Biochemist: The site on this MmcQ/YjbR family DNA-binding protein from Actinomycetota mixes carboxylates with small nonpolar patches and a few basic side chains. How does a binder cover such a surface when charged groups are so costly to pull out of water?

The target sequence is: MVARVAAICLALPETHEQDAWIGVRWRIRQRTFAHLAHVDPRGGSVFGLAARLRSPADVITFRSSGAELDALVHSGLPFYKPDWSPHVIGMVLDDDTDWDEVAELLSDSYCLMAPKKLARLVQPPA

The starting design, a 64-residue minibinder, is: PSRESEQRRAILRALRAARYKEQLLRDAAAESGSDEDIRAAREFSKLKRVLYSILLSVAAILFA

A model of the two together, with the target as the first chain:
């Protein structure tokens, strides 16, 4: 999980990886656009409670907004909505994870956090 | 990738593309200040609202 998420995030311009209290986060400048954590629901952490996990799993959290965020929230599994920020959404990762979808979601999260000049390098031309 | 994830990705791509184009048109209007560019941005925002309504209705059907 970490290697696949890291490969996606570190391909984005000027991204750096940083260990967090739980898991690993990827940042552009001083803003976090992706966070991967391994969560055990027996531990009572806010990540486990928000994800409603039945067993230990890897989760990512990332940024979204507007109609895209609404669509993800209403899609249901593997998506969930943490309560600590209005623009953060979580995704439970497993063997069925669509990694092309993860790449698109994290690229969009990056574009929300990054300076316009860098975001334009990632977004397709109009 | 599942059929659900492919459909979700298609909807999200369309929503993103519309948002991105609206921002490009707004940035162009801010740079030029011309009435033509301002009108183009406003007309696209109206179209985007219609497109969002359609795409979110499609999402509600697909994810029900």
């Amino acid at each position: 999980m970490v290697a696949r998420v890291a490969a996606i995030c570190l391909a984005l311009p000027e991204t750096h990886e940083q260990d967090a209290w739980i898991g690993v986060r990827w940042r552009i400048r001083q803003r976090t656009f992706a966070h991967l954590a391994h969560v055990d629901p027996r531990g009572g952490s806010v990540f486990g409670l928000a994800a409603r996990l039945r067993s230990p799993a890897d989760v990512i959290t990332f940024r979204s907004s507007g109609a895209e965020l609404d669509a993800l929230v209403h899609s249901g599994l593997p998506f969930y909505k943490p309560d600590w920020s209005p623009h953060v959404i979580g995704m439970v990762l497993d063997d069925d994870t669509d990694w092309d979808e993860v790449a698109e979601l994290l690229s969009d999260s990056y574009c929300l956090m990054a300076p316009k000049k860098l975001a334009r390098l990632v977004q397709p031309p109009a | 990738p599942s059929r659900e994830s492919e459909q979700r990705r298609a909807i999200l791509r369309a929503l993103r593309a519309a948002r991105y184009k609206e921002q490009l048109l707004r940035d162009a209007a801010a740079e030029s200040g011309s009435d033509e560019d301002i009108r183009a941005a406003r007309e696209f925002s109206k179209l985007k609202r219609v497109l969002y309504s359609i795409l979110l209705s499609v999402a509600a059907i697909l994810f029900a």

Structural biologist: The binder lays helix 1 along the acidic stretch, while helix 2 meets the target around A67 and S75. All structures and outcomes here are computed, so gains and losses describe predicted interface quality, untested by experiment. Each variant is compared with the baseline, the best design up to that point.

Biochemist: What does Y20->I do in helix 1?

Structural biologist: The prediction is essentially unchanged, and the baseline stays. Tyrosine rests against the target's Q123, and isoleucine does too, while the binder's K21 picks up a contact with target A126. In this background, a branched aliphatic side chain seems able to stand in for the ring.

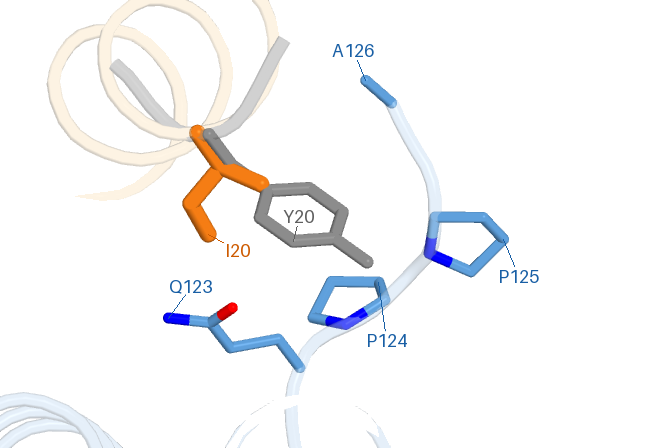
Y20->I is shown near target Q123, P124, P125 and A126, with the old side chain gray, the new one orange and target residues blue. Dashes in these pictures mark polar contacts in a single prediction; the discussion ignores those that don't recur across predictions.

Biochemist: And L56->M, in helix 2?

Structural biologist: It comes out about even, so leucine stays. Leucine touches the target's A67, whereas the longer, more flexible methionine reaches D70 and A71. The binder's S5 also loses its packing against target D98. This looks like an exchange of contacts of similar worth.

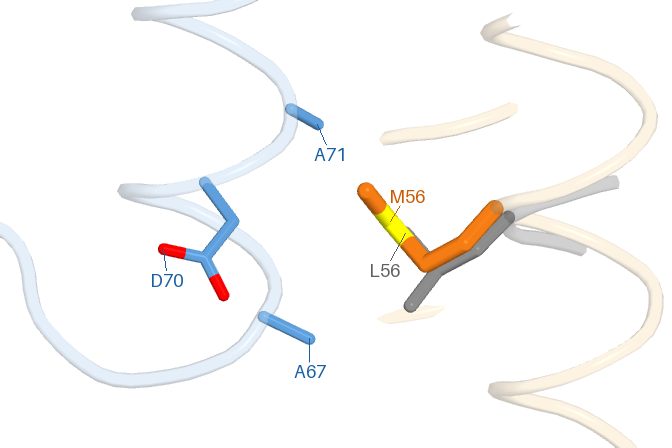
L56->M is shown beside target A67, D70 and A71.

Biochemist: How does R9->Y fare in helix 1?

Structural biologist: It brings a large predicted loss. Arginine forms salt bridges with the target's D98 and E104 and lies against D100 and E101. With tyrosine, the binder cannot be placed reliably. A neutral ring is presumably a poor substitute for a flexible cation among so many carboxylates.

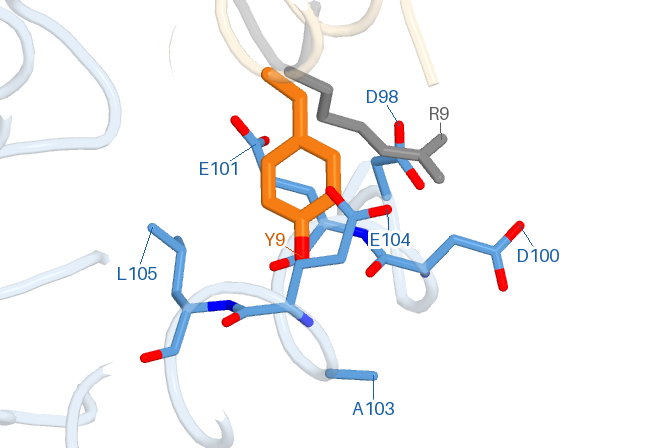
R9->Y is laid onto the earlier design's pose, near target D98, D100, E101 and E104.

Biochemist: What about A59->F, in helix 2?

Structural biologist: That is a predicted gain, and it becomes the baseline. Alanine has no consistent partner, but phenylalanine reaches the target's A71 and S75, probably covering surface that a methyl group leaves open. Helix 1 adjusts too. Binder R16 gains a salt bridge to target E68, while binder R8 loses its hydrogen bond to target S75, and binder L12 and L15 lose contact with target L72 and E68, respectively.

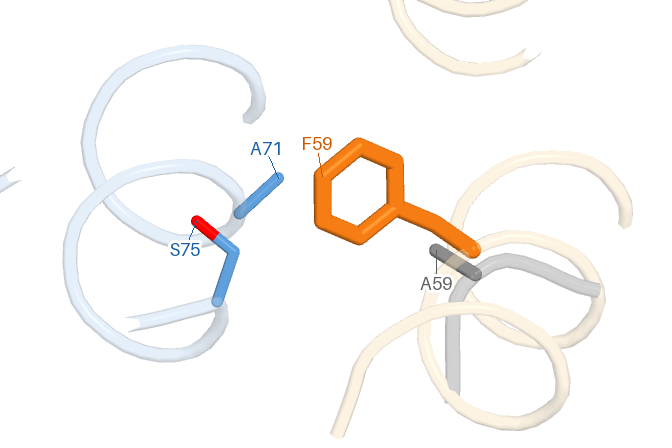
A59->F is shown with target A71 and S75.

Biochemist: With F59 in place, what happens with A64->L at the binder's C-terminus?

Structural biologist: A loss is predicted, so it is dropped. Alanine just grazes the target's H74, and leucine finds no lasting contact. The salt bridge to target E68 passes from binder R16 to R19, and binder L12 and L15 regain their lost packing. The cost may come from leaving a larger nonpolar group unburied.

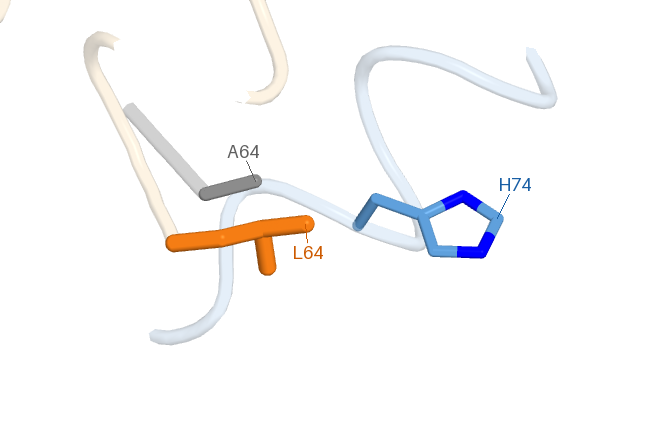
A64->L is shown near target H74.

Biochemist: And L12->I, within helix 1?

Structural biologist: There is no appreciable predicted change, and leucine is retained. In the baseline it contacts the target's E68, while isoleucine leans toward L72. Binder R8 also meets target L72, and binder L15 and R16 settle against target E68. The neighbours appear to accommodate either aliphatic shape.

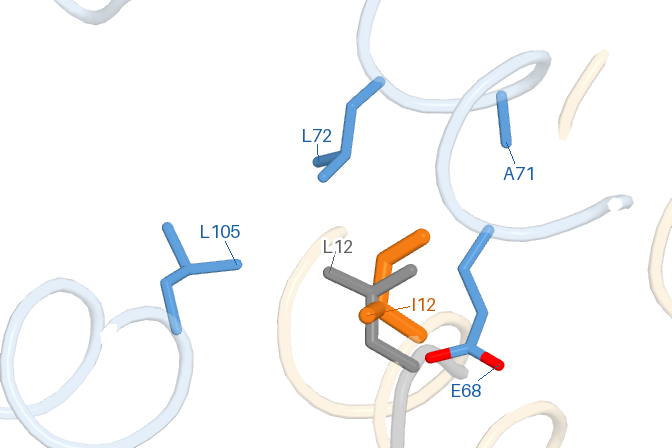
L12->I is shown among target E68, A71, L72 and L105.

Biochemist: What does L12->P do at the same position?

Structural biologist: The predicted loss is large. Where leucine lies against the target's E68, the proline variant has no dependable placement at all. Proline lacks the backbone NH that a helix needs for hydrogen bonding, so, given that isoleucine is tolerated, distortion of helix 1 is the likely cause.

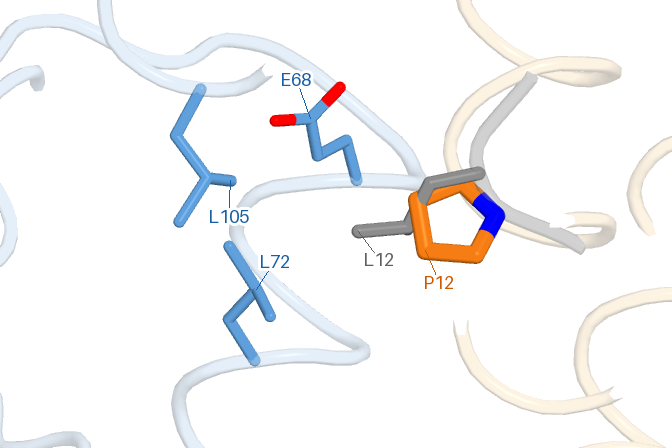
L12->P is laid onto the earlier design's pose, beside target E68, L72 and L105.

Biochemist: How about R8->Q, a turn earlier?

Structural biologist: That gives a large predicted loss. Arginine lies against the target's F79 and forms a salt bridge with E101. With glutamine, the binding arrangement becomes uncertain. An amide can hydrogen-bond, but this side chain is shorter and uncharged, so polarity alone seems insufficient.

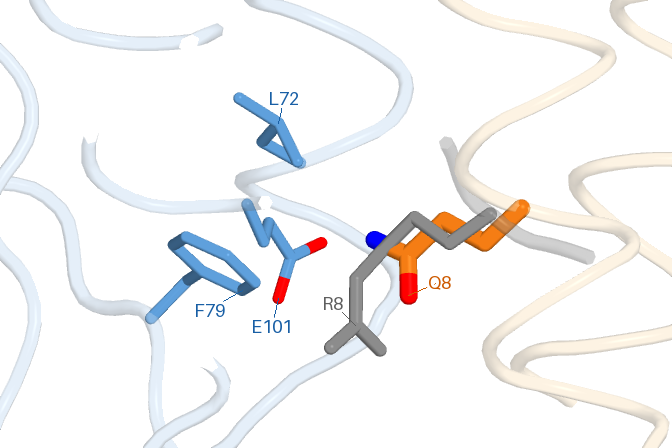
R8->Q is superimposed on the earlier design's pose, with target L72, F79 and E101.

Biochemist: And R8->M?

Structural biologist: Again a large predicted loss, with no trustworthy docking. Methionine could in principle mimic arginine's nonpolar stem beside the target's F79, but it cannot pair with E101. Since both a polar and a nonpolar replacement fare badly, I infer that the charged tip matters. R8 stays.

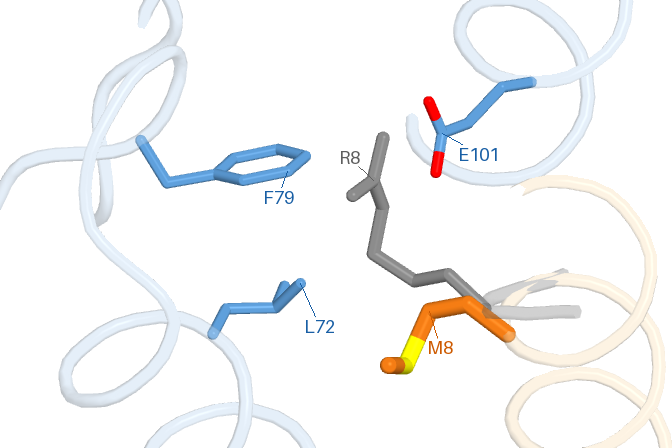
R8->M is laid onto the earlier design's pose, near target L72, F79 and E101.

Biochemist: Back at binder position 20, what comes of Y20->Q?

Structural biologist: A predicted loss. In this baseline, tyrosine hydrogen-bonds to the target's D108 and rests against Q123 and P124. Glutamine holds none of these steadily, probably lacking both the reach and the broad face of the ring. Binder L12 and L15 gain packing and R19 pairs with target E68, but that does not compensate.

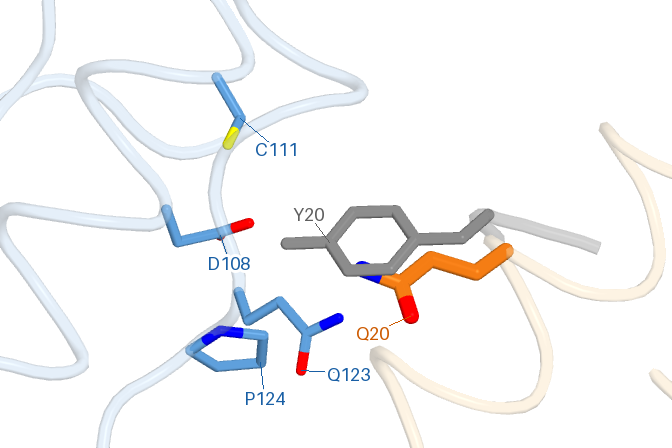
Y20->Q is shown with target D108, C111, Q123 and P124.

Biochemist: What is the result of R9->F?

Structural biologist: It produces a large predicted loss. Arginine's salt bridges to the target's D98 and E104 give way to a complex too uncertain to read. Phenylalanine and tyrosine thus behave alike, suggesting that a ring, with or without a hydroxyl, cannot replace the positive charge in this acidic cluster.

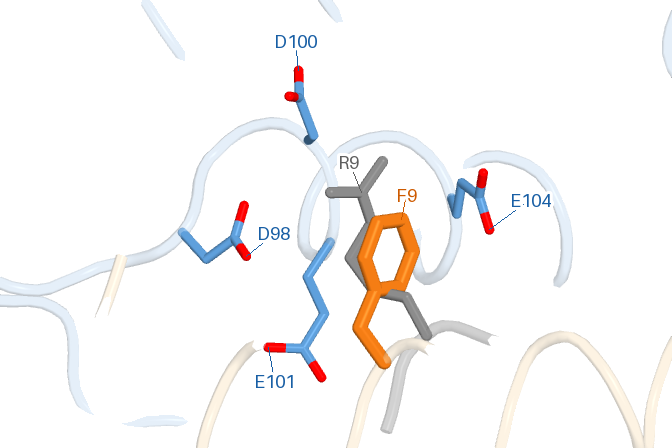
R9->F is shown near target D98, D100, E101 and E104.

Biochemist: And A64->Q at the C-terminus?

Structural biologist: Here there is a predicted gain, and Q64 joins F59 in the baseline. Like alanine, glutamine only brushes the target's H74, so the contacts do not explain the result. An amide may suit this chain end better than alanine or leucine because it interacts well with water.

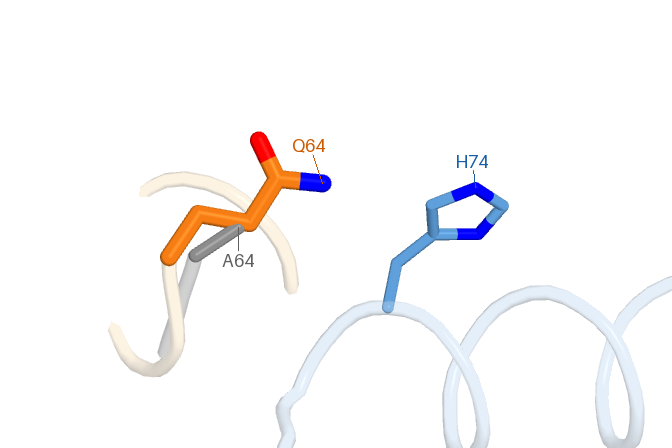
A64->Q is shown beside target H74.

Biochemist: What does D27->P do, farther along helix 1?

Structural biologist: It causes a large predicted loss. Aspartate lies against the target's K116 and forms salt bridges with K116 and R120, while proline keeps no stable contact. Binder R16 also loses its bridge to target E68, although binder L12 and L15 gain packing. Proline removes the charge and may bend the helix, and this variant cannot separate the two effects.

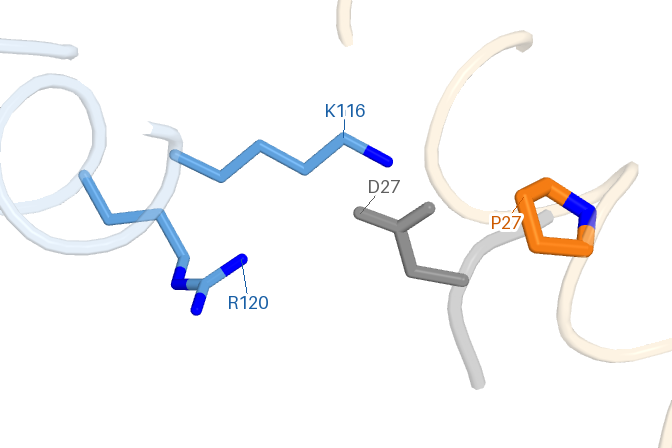
D27->P is shown with target K116 and R120.

Biochemist: How does L24->R turn out, on the same helix?

Structural biologist: It yields a predicted gain and is carried forward with F59 and Q64. Leucine scarcely reaches the target's A126, whereas arginine donates a hydrogen bond to Q123. It also comes close to the target's R120, a like charge. The new bond, perhaps with better solvation, apparently outweighs that repulsion.

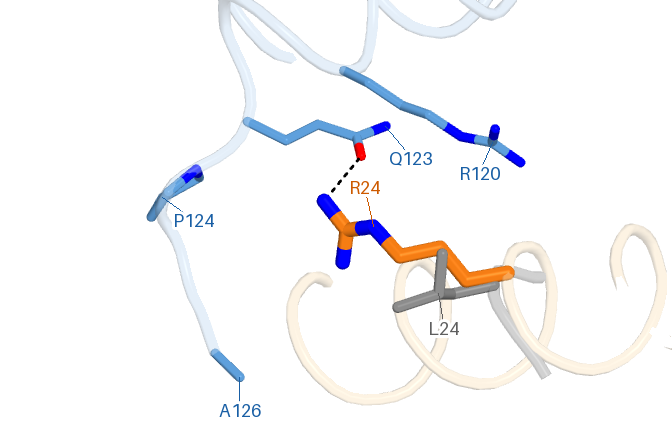
L24->R is shown among target R120, Q123, P124 and A126.

Biochemist: What about A18->L, also in helix 1?

Structural biologist: The prediction stays level, and alanine remains. Neither side chain makes a persistent contact with the target. Extra nonpolar bulk presumably offers little where there is no target surface for it to cover.

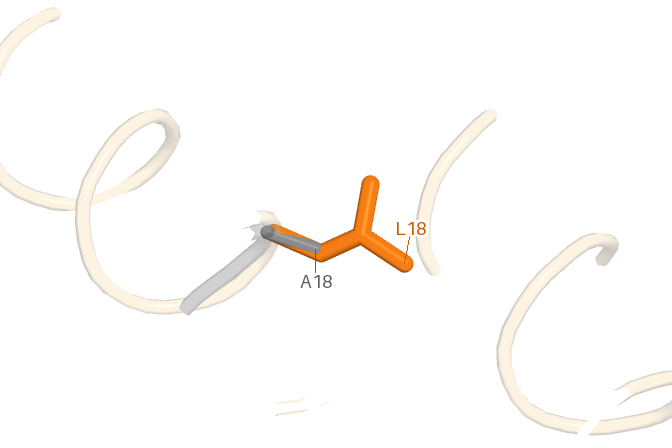
A18->L is shown with no target residue close enough to be drawn.

Biochemist: What does Y20->Q do now that the binder carries Q64 and R24?

Structural biologist: This time the predicted loss is large. Tyrosine's hydrogen bond to the target's D108 and its packing with Q123 and P124 dwindle to a glancing touch on Q123. Binder R24 also loses its bond to target Q123 and moves away from R120, while binder L15 and R19 gain contacts. The ring may help position R24, which would explain why the same mutation costs more here.

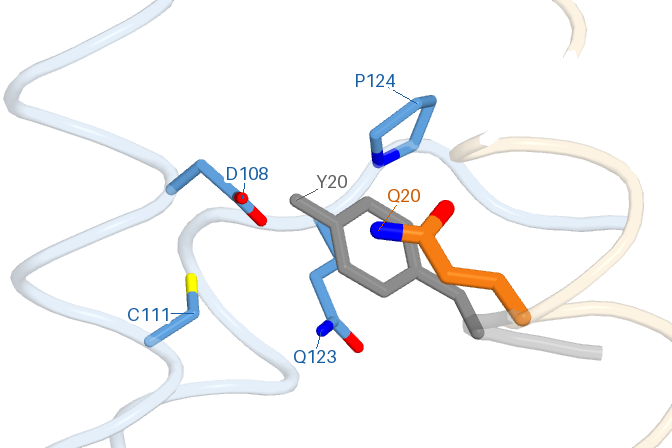
Y20->Q is shown beside target D108, C111, Q123 and P124.

Biochemist: And Y20->R?

Structural biologist: That is a predicted loss, so tyrosine stays. Arginine makes a salt bridge with the target's D108 and still touches Q123, but the P124 contact goes. Binder R24 again loses its bond to target Q123 and its proximity to R120. A new ion pair seems not to repay the disruption of the surrounding contacts.

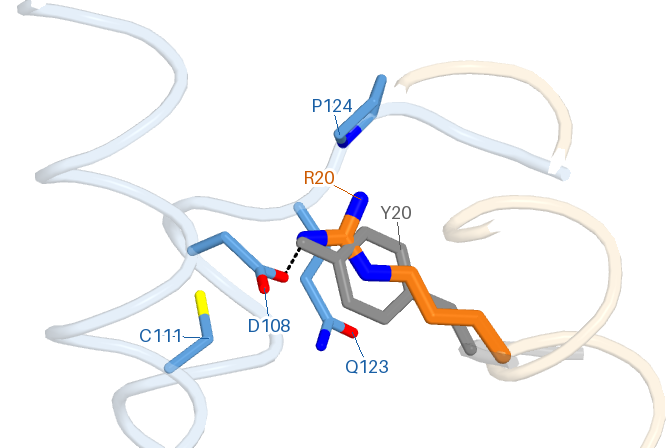
Y20->R is shown with target D108, C111, Q123 and P124.

Biochemist: What happens with P1->Y at the binder's N-terminus?

Structural biologist: A loss is predicted, and proline is kept. Proline only skims the target's D98, while tyrosine lies against D98 and D100. The added contact does not account for a loss, though the ring might screen those carboxylates from water without offering a countercharge.

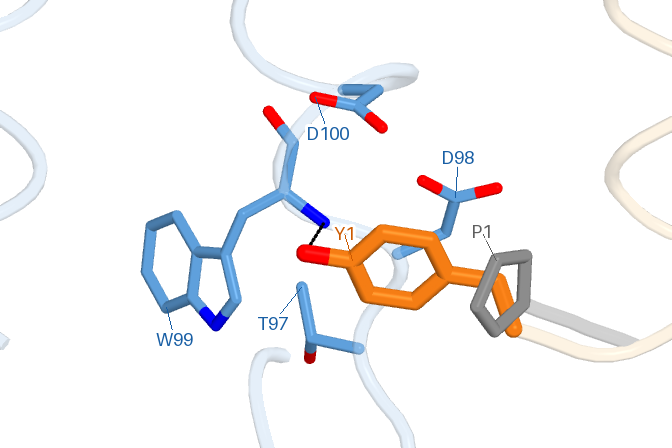
P1->Y is shown near target T97, D98, W99 and D100.

Biochemist: Which design ranks highest overall?

Structural biologist: The one carrying L24->R/A59->F/A64->Q. It shows a large predicted gain over the start, and its interface is modelled with confidence.

Its sequence is: PSRESEQRRAILRALRAARYKEQRLRDAAAESGSDEDIRAAREFSKLKRVLYSILLSVFAILFQ

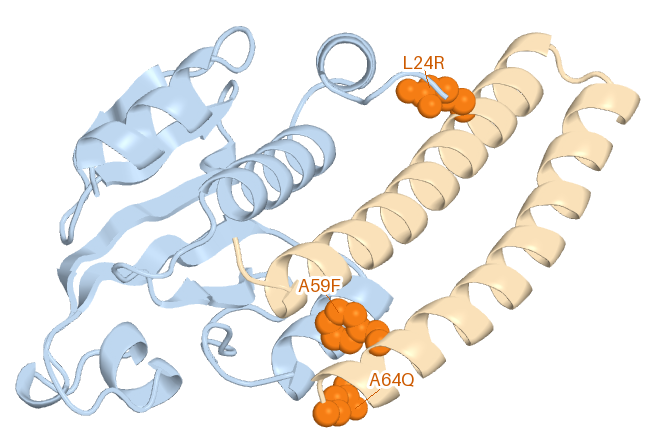
The whole final complex is shown with the target pale blue, the binder pale orange and the side chains that differ from the start as orange spheres.

Biochemist: So what does this target want from a binder?

Structural biologist: The predictions favor a helix that presents arginines to the acidic surface. Binder R8 pairs with target E101, and binder R9 with target D98 and E104, and every neutral replacement tried at either position brings a large predicted loss. Binder R13, R16 and R19 extend the pairing across target E104, E68 and D108, though no variant tests them. Among these charges, binder position 12 takes an aliphatic side chain, either leucine or isoleucine.

Farther along the binder, the predictions favor Y20 spanning target D108, Q123 and P124, R24 hydrogen-bonding to target Q123, and D27 facing target K116 and R120. Isoleucine matches Y20 in the starting design but is untested later. On helix 2, they favor F59 over target A71 and S75, with leucine or methionine at 56, and at the chain end a polar Q64 beside target H74. They disfavor proline within helix 1, neutral residues at 8 or 9, glutamine or arginine at 20, and terminal bulk in the form of tyrosine at 1 or leucine at 64.